# Minibinder replacements against an Alkalicoccobacillus DUF3006 domain-containing protein

Target, the DUF3006 domain-containing protein: MKKAVLDRFEDHDLAVLLIGENEKEYNVSRSILPKEVKEGSHLFVKLENDIVHSVTLDEEATKATENRIHNKMDKLREMKKMKRRSK

Starting binder: QPYKRYADMSPEERRQREREVEQALEEMGREMMEIGAALGLDPEEVGALADSIIDDFMRDDLRNPRLFERLMERFYRELRELQ

Backbone model:
Amino acid sequence: MKKAVLDRFEDHDLAVLLIGENEKEYNVSRSILPKEVKEGSHLFVKLENDIVHSVTLDEEATKATENRIHNKMDKLREMKKMKRRSK
Amino acid sequence: QPYKRYADMSPEERRQREREVEQALEEMGREMMEIGAALGLDPEEVGALADSIIDDFMRDDLRNPRLFERLMERFYRELRELQ
């Protein structure tokens, strides 16, 4: 299994994946992708003989990306809560 | 409209992308400071958070325009929810 990112959707029910450390482009049918996938989703792919055989969502990495900004905004929310309590 | 991967950009396109990202992050920081001030928060602490967010974007997200856009949309949504 290799790590990948869904780069973009394209016409004709296609999607472009960036696979591996070199971010090589692979075109795949949208039908092999998990239904929850969005552009920018982190994925695990099974790549054999330069062919993508399966794609699964890397939910932990996808959540980490989504949480990067949220965690810092949470700190700002906490500063707001502490300000209200001191008043 | 159509974005281009950072790996496919010329050096000149990368410099333009970097300037566009810097401008967007400066605006983000300015808006954080404005909302922090409206809420009566310590500007030094708000500024430190803004700097930390800017550093994350510059280190990890500059190279992937789709991810950058997704995170910026998340940022502005959460910023609106503070108000």

Binding was never measured; all structures and effects described here are computed predictions.

## I35F+F57L+L71Q+M72K

Predicted binding after I35F+F57L+L71Q+M72K was stronger. Binder Phe35, in helix 1, reached target Leu76, which Ile35 had not, while binder Leu41 lost that contact. In helix 3, Gln71 stayed against target Ile69 and exchanged leucine's packing with target Thr65 for a hydrogen bond to its backbone. Leu57 only grazed Ile69, and Lys72 made no lasting contact. No single replacement could be credited, and all four entered the running best.

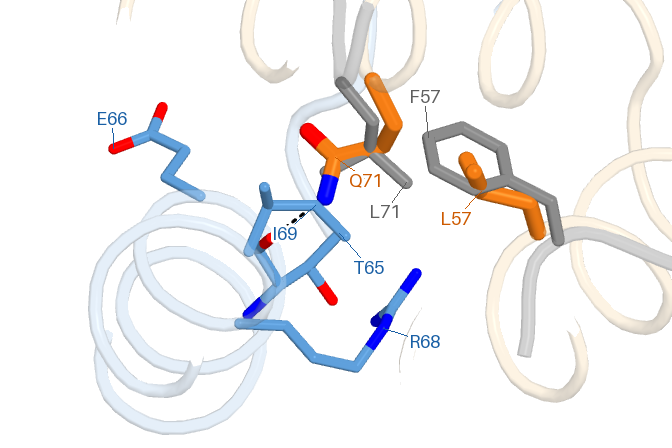
L71Q and F57L near target Thr65 and Ile69, with old side chains gray, new ones orange and target residues blue. Throughout, dashed lines are the polar contacts of just the one model drawn; the text counts only contacts that most of the models share.

## M32Y+R63L+E78Y+L82I

The predicted effect of M32Y+R63L+E78Y+L82I was much weaker binding. The mutant could not be placed reliably on the target. In the running best, binder Glu78 had engaged target His70, Met73 and Arg77, and binder Leu82 had lain against Met73, Leu76 and Arg77. Binder Met32 and Arg63 had been marginal, making the changes at 78 and 82 the likelier causes.

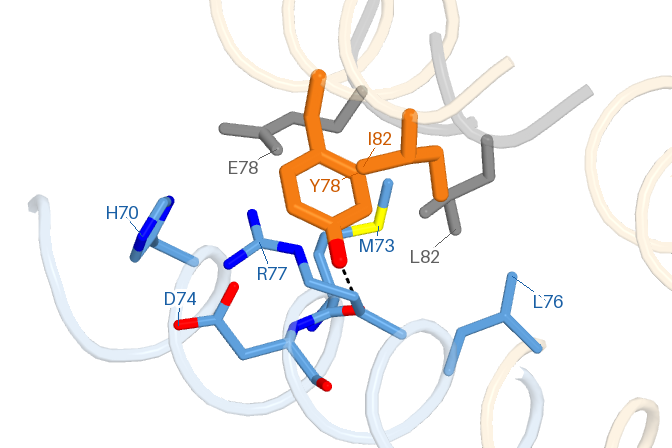
E78Y and L82I near target His70, Met73, Leu76 and Arg77.

## L39F+L57I+D60G+L79N

For L39F+L57I+D60G+L79N, the prediction was a large loss of binding, with no dependable complex. Binder Asp60 had formed a salt bridge with target Arg68, while binder Leu39 and Leu79 had rested on target Lys80 and Met73. Glycine removes the charge and tends to destabilize helices, and asparagine is a poor partner for methionine; either could have contributed.

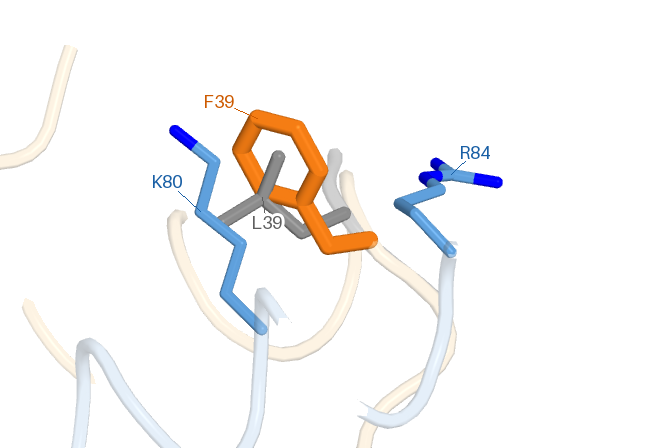
L39F near target Lys80 and Arg84.

## Y3R+M32V

Modelled binding after Y3R+M32V was stronger. Binder position 3, in the N-terminal loop, had no persistent target contact as tyrosine or arginine. Position 32, in helix 1, only brushed target Leu76 with either side chain. The contacts did not explain the gain. Both replacements joined the running best.

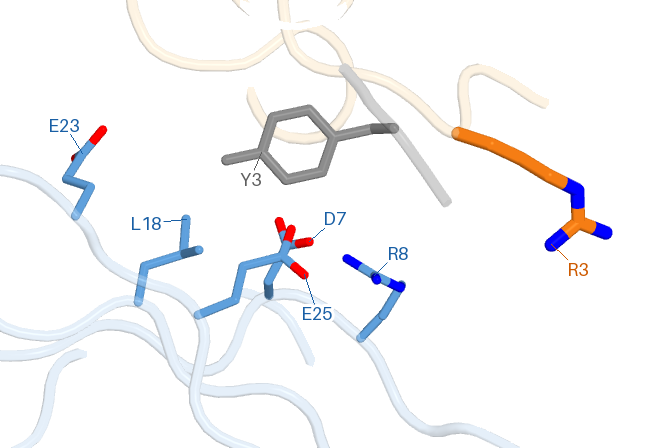
Y3R with target Asp7, Arg8, Leu18, Glu23 and Glu25.

## R74I

The expected effect of R74I was a sharp weakening of binding. Like arginine, isoleucine at this helix 3 position lay against target Glu66 and Ile69. However, binder Gln71 lost its hydrogen bond to target Thr65, binder Arg70 left target Glu39, and binder Arg5 switched its salt bridge from target Glu23 to Glu25. Arginine may suit the acidic neighborhood better and help keep nearby residues seated.

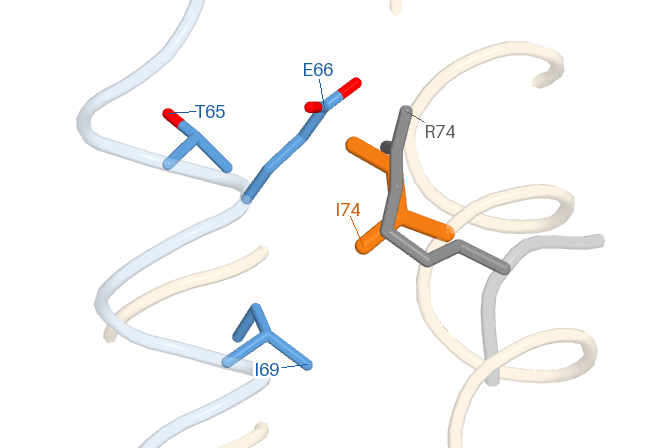
R74I near target Thr65, Glu66 and Ile69.

## I53N+Q71Y+R74F+L82N

For I53N+Q71Y+R74F+L82N, predicted binding fell steeply, and the binding arrangement was uncertain. Asparagines replaced binder Ile53 and Leu82, which had offered nonpolar surface to target Lys72 and Leu76, respectively. Aromatic rings displaced the hydrogen-bonding Gln71 and the already sensitive Arg74. The individual costs could not be separated.

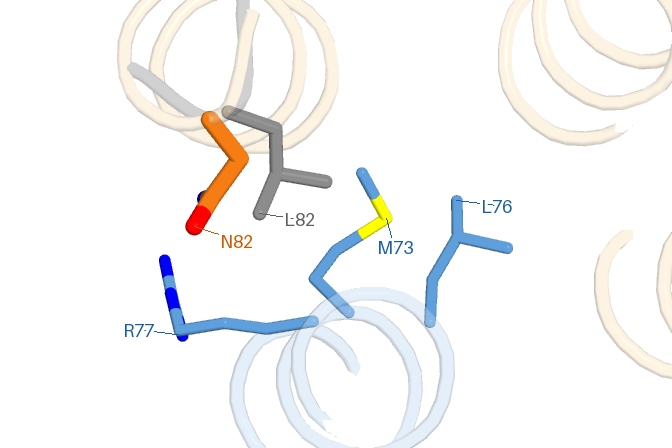
L82N near target Met73, Leu76 and Arg77, with the mutant laid onto the earlier design's pose.

## D56E+D60L+R66E+R70E

Computed binding after D56E+D60L+R66E+R70E was far weaker, and the binder shifted on the target. In helix 2, Glu56 kept aspartate's salt bridge to target Arg68 but not that to Lys72, and Leu60 lost its bridge to Arg68. In helix 3, the new glutamates gave up the arginines' contacts with target Arg8, Glu39 and Gly40. Relieving the like-charge pairing with Arg8 evidently did not offset these losses.

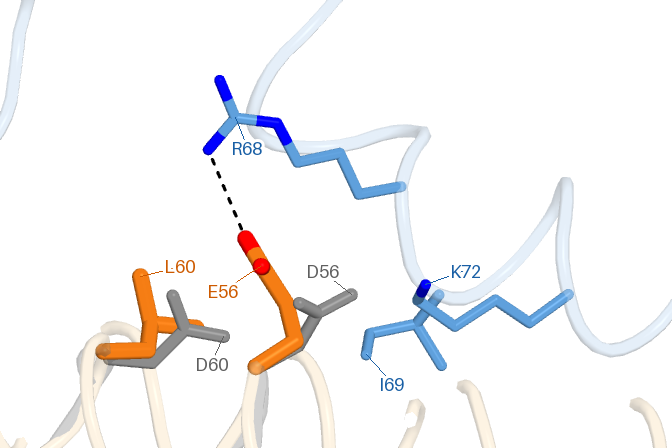
D56E and D60L near target Arg68, Ile69 and Lys72, with the old binder laid onto the new pose.

## R70I+F75M

The modelled effect of R70I+F75M was much weaker binding. No trustworthy placement emerged. Binder Arg70 had lain along target Glu39 and Gly40, and binder Phe75 against target Met73. Isoleucine lacks arginine's reach and charge, and methionine lacks the rigid ring, so either helix 3 replacement might have been responsible.

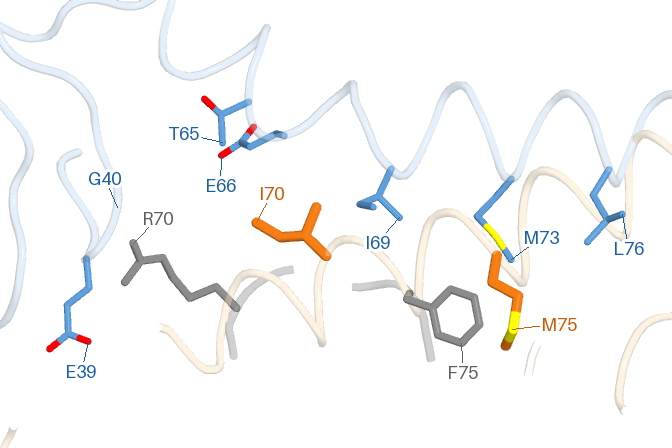
R70I and F75M near target Glu39, Gly40 and Met73, with the mutant laid onto the earlier design's pose.

## F35I+L57M+R66E+Q71E

For F35I+L57M+R66E+Q71E, a large decline in binding was predicted, and the interface was left undefined. Binder position 35 reverted to the isoleucine that had not reached target Leu76, and Met57 altered a contact with target Ile69. Glu71 lacked glutamine's amide for donating a hydrogen bond to the target backbone. Together with Glu66, it also added negative charge near an acidic part of the target, possibly causing repulsion.

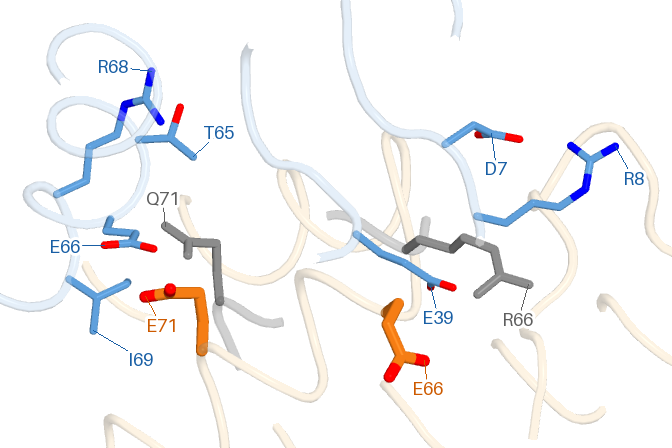
Q71E and R66E near target Asp7, Arg8, Thr65 and Glu66.

## E78Y

Predicted binding after E78Y alone was far weaker, with no reliable docking. Binder Glu78, in helix 3, had hydrogen-bonded to target His70, touched Met73 and formed a salt bridge with Arg77. A bulky, neutral tyrosine cannot supply that charge pairing. This replacement could by itself have accounted for the decline of the earlier mutant containing it.

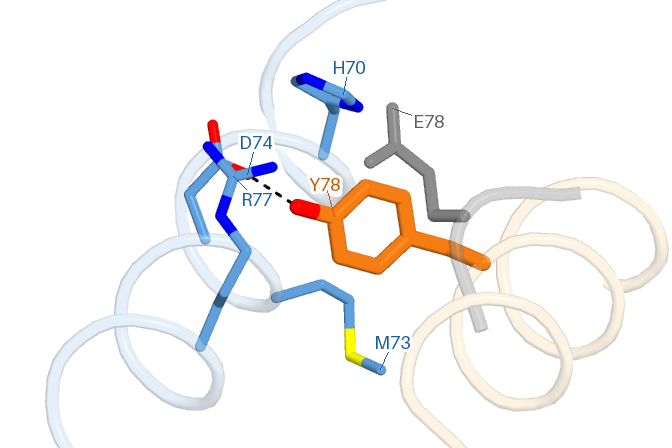
E78Y near target His70, Met73 and Arg77.

## L49E+S52Q+R59P+L82R

The computed effect of L49E+S52Q+R59P+L82R was a severe loss of binding. The complex was poorly determined. Binder Leu49 and Leu82 had both contacted target Leu76, and binder Ser52 had hydrogen-bonded to target Lys72. Charges beside Leu76 were plausibly unfavorable. Binder Arg59 had no stable target contact, but proline there could have distorted helix 2.

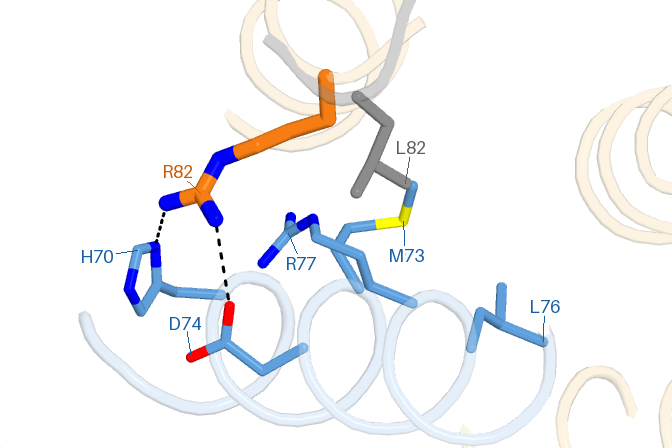
L82R near target Met73, Leu76 and Arg77.

## S52D+E78R

For S52D+E78R, modelled binding worsened greatly, and no placement was convincing. Binder Asp52 might in principle have paired with target Lys72, serine's hydrogen-bond partner. Binder Arg78, however, put a positive charge where glutamate had paired with target Arg77. Repulsion would agree with the need for an acid suggested by E78Y, although the replacements were not separated here.

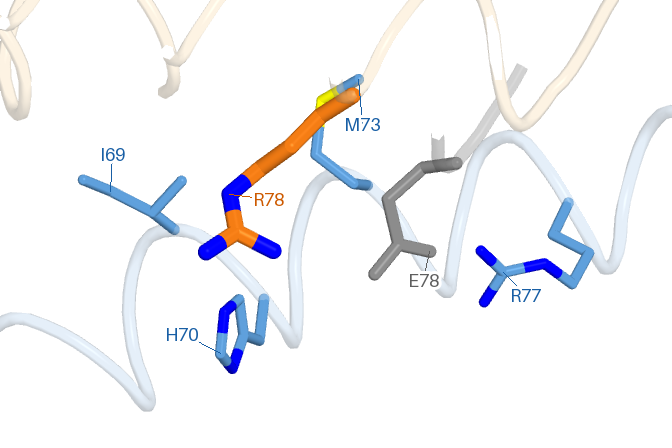
E78R near target His70, Met73 and Arg77.

## L49F+R66E+R80A+L82A

Expected binding after L49F+R66E+R80A+L82A was much weaker, and the binder's position was unresolved. Phe49 added bulk where binder Leu49 had met target Lys72, Lys75 and Leu76, whereas Ala82 removed most of a side chain lying against Leu76 and Arg77. Crowding, lost packing or the charge reversal at binder position 66 could have contributed. Binder Arg80 had made no regular target contact.

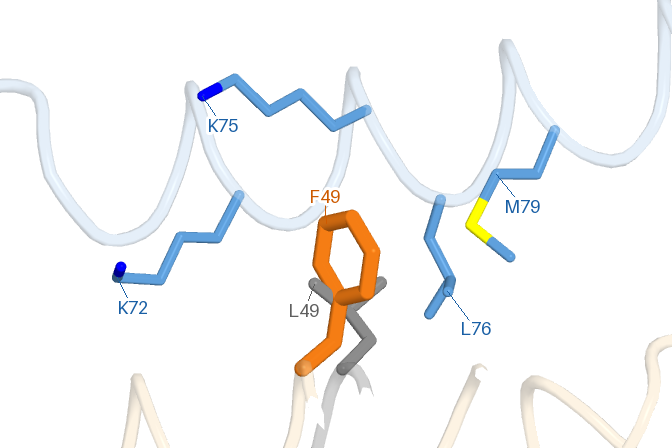
L49F near target Lys72, Lys75, Leu76 and Met79.

## F75E

The predicted effect of F75E was far weaker binding. The mutant yielded no credible complex. Binder Phe75 had pressed against target Met73, a nonpolar side chain well suited to an aromatic ring. Glutamate presumably removed that packing and introduced a charge that was costly to bury.

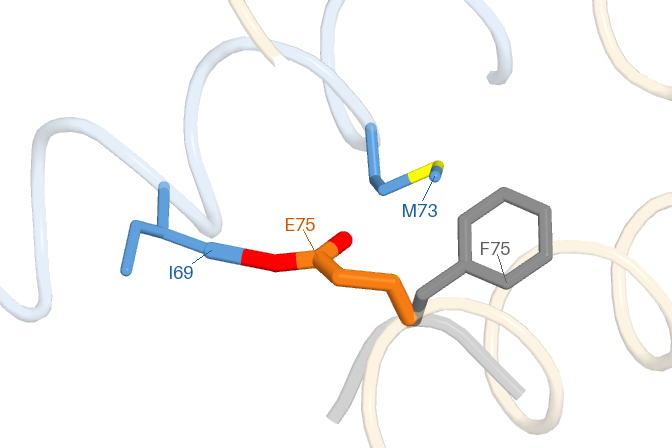
F75E near target Ile69 and Met73.

## L49A

For L49A, predicted binding improved. Binder Ala49, in helix 2, retained leucine's contacts with target Lys75 and Leu76 but released Lys72. Binder Ser52 and Ile53 also stopped packing with Lys72, and Ser52 lost a backbone hydrogen bond to it. Binder Asp56 now lay against that lysine, binder Arg59 came close to it despite their like charges, and binder Val32 settled onto Leu76. A small, neutral side chain may have let the helices fit better, consistent with the declines of the mutants carrying Glu49 or Phe49. L49A entered the running best.

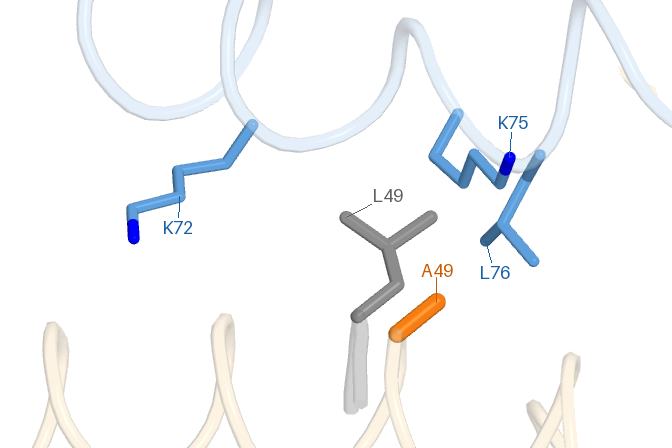
L49A near target Lys72, Lys75 and Leu76.

## R5I

Computed binding after R5I was weaker. Binder Arg5, in the N-terminal loop, had lain on target Leu18 and held target Glu23 through a salt bridge and a hydrogen bond to its backbone. Isoleucine lost both polar interactions and scarcely reached Leu18, suggesting that length and charge both mattered.

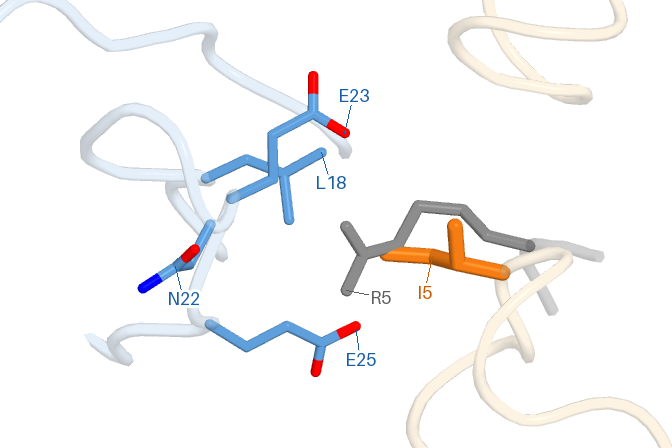
R5I near target Leu18, Glu23 and Glu25.

## Q71N

The expected effect of Q71N was much weaker binding. Binder Asn71 still touched target Ile69 but lost the hydrogen bond to the backbone of target Thr65. Asparagine carries the same amide on a chain one methylene shorter, so reach was probably decisive. This fitted the earlier gain when glutamine was introduced and the losses in mutants that removed it.

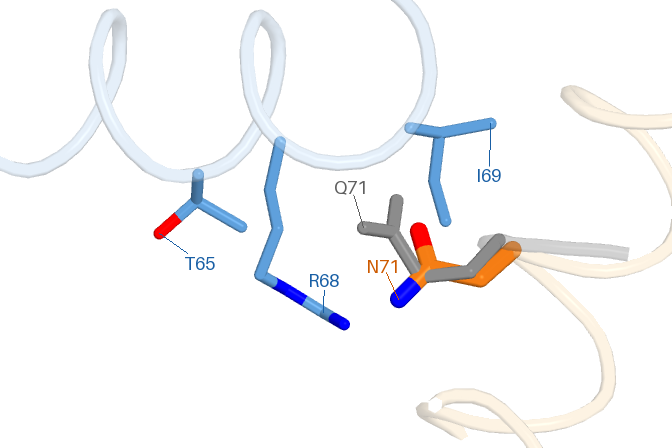
Q71N near target Thr65, Arg68 and Ile69.

## L67R+L82N

For L67R+L82N, a large drop in binding was predicted. Binder Arg67 formed a salt bridge with target Glu23, where leucine had only skimmed target Thr65. Binder Asn82 hydrogen-bonded to target Arg77 but lost leucine's packing with Leu76 and the backbone hydrogen bond to Lys80. Binder Val32 also left Leu76, although binder Leu41 reached it. The new polar contacts apparently could not compensate for the disturbed packing, but neither replacement was tested alone.

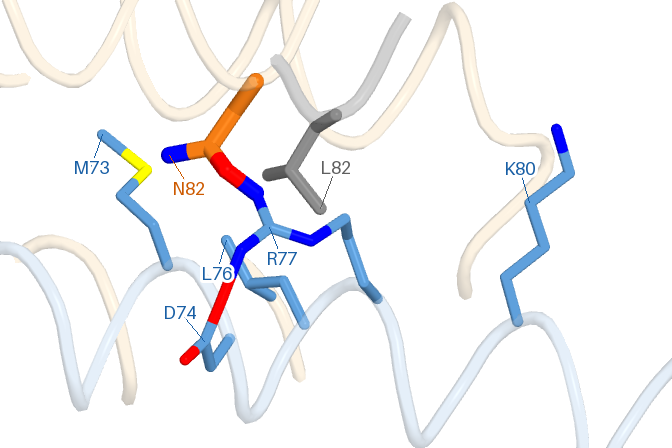
L82N near target Leu76, Arg77 and Lys80.

## Final design and target preferences

The best design overall carried Y3R+M32V+I35F+L49A+F57L+L71Q+M72K. Its interface was modelled with confidence, and its predicted binding was far stronger than that of the starting binder.

Final binder: QPRKRYADMSPEERRQREREVEQALEEMGREVMEFGAALGLDPEEVGAAADSIIDDLMRDDLRNPRLFERQKERFYRELRELQ

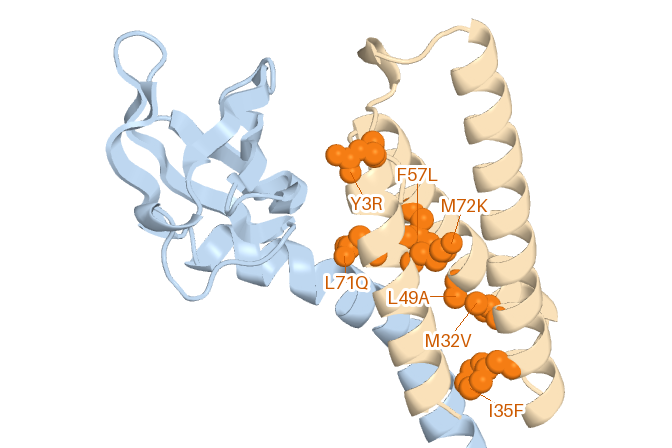
The final complex, with the target pale blue, the binder pale orange and side chains that differ from the start as orange spheres.

The predictions favored a binder that covered the target's helical Ile69, Met73 and Leu76 with nonpolar side chains and matched the surrounding polar groups. Single replacements gave the clearest support, pointing to binder Phe75 against Met73, an acid at 78 for His70 and Arg77, glutamine at 71 to reach the Thr65 backbone, and a small residue at 49. They also favored arginine at 74 beside target Glu66 and at 5 beside target Glu23.

Support from combined replacements was less direct. It favored binder Phe35 and Leu82 against target Leu76, aspartates at 56 and 60 facing target Arg68, and arginines at 66 and 70 near target Asp7 and Glu39. Every mutant that altered Leu82 or Arg66 was predicted to bind far more weakly, though always alongside other changes.

The predictions argued against placing a charge on target Met73, removing the acid at binder position 78, shortening the amide side chain at 71, and exchanging the arginines at 5 or 74 for isoleucine. Bulk at 49 and polar residues at 82 also appeared best avoided.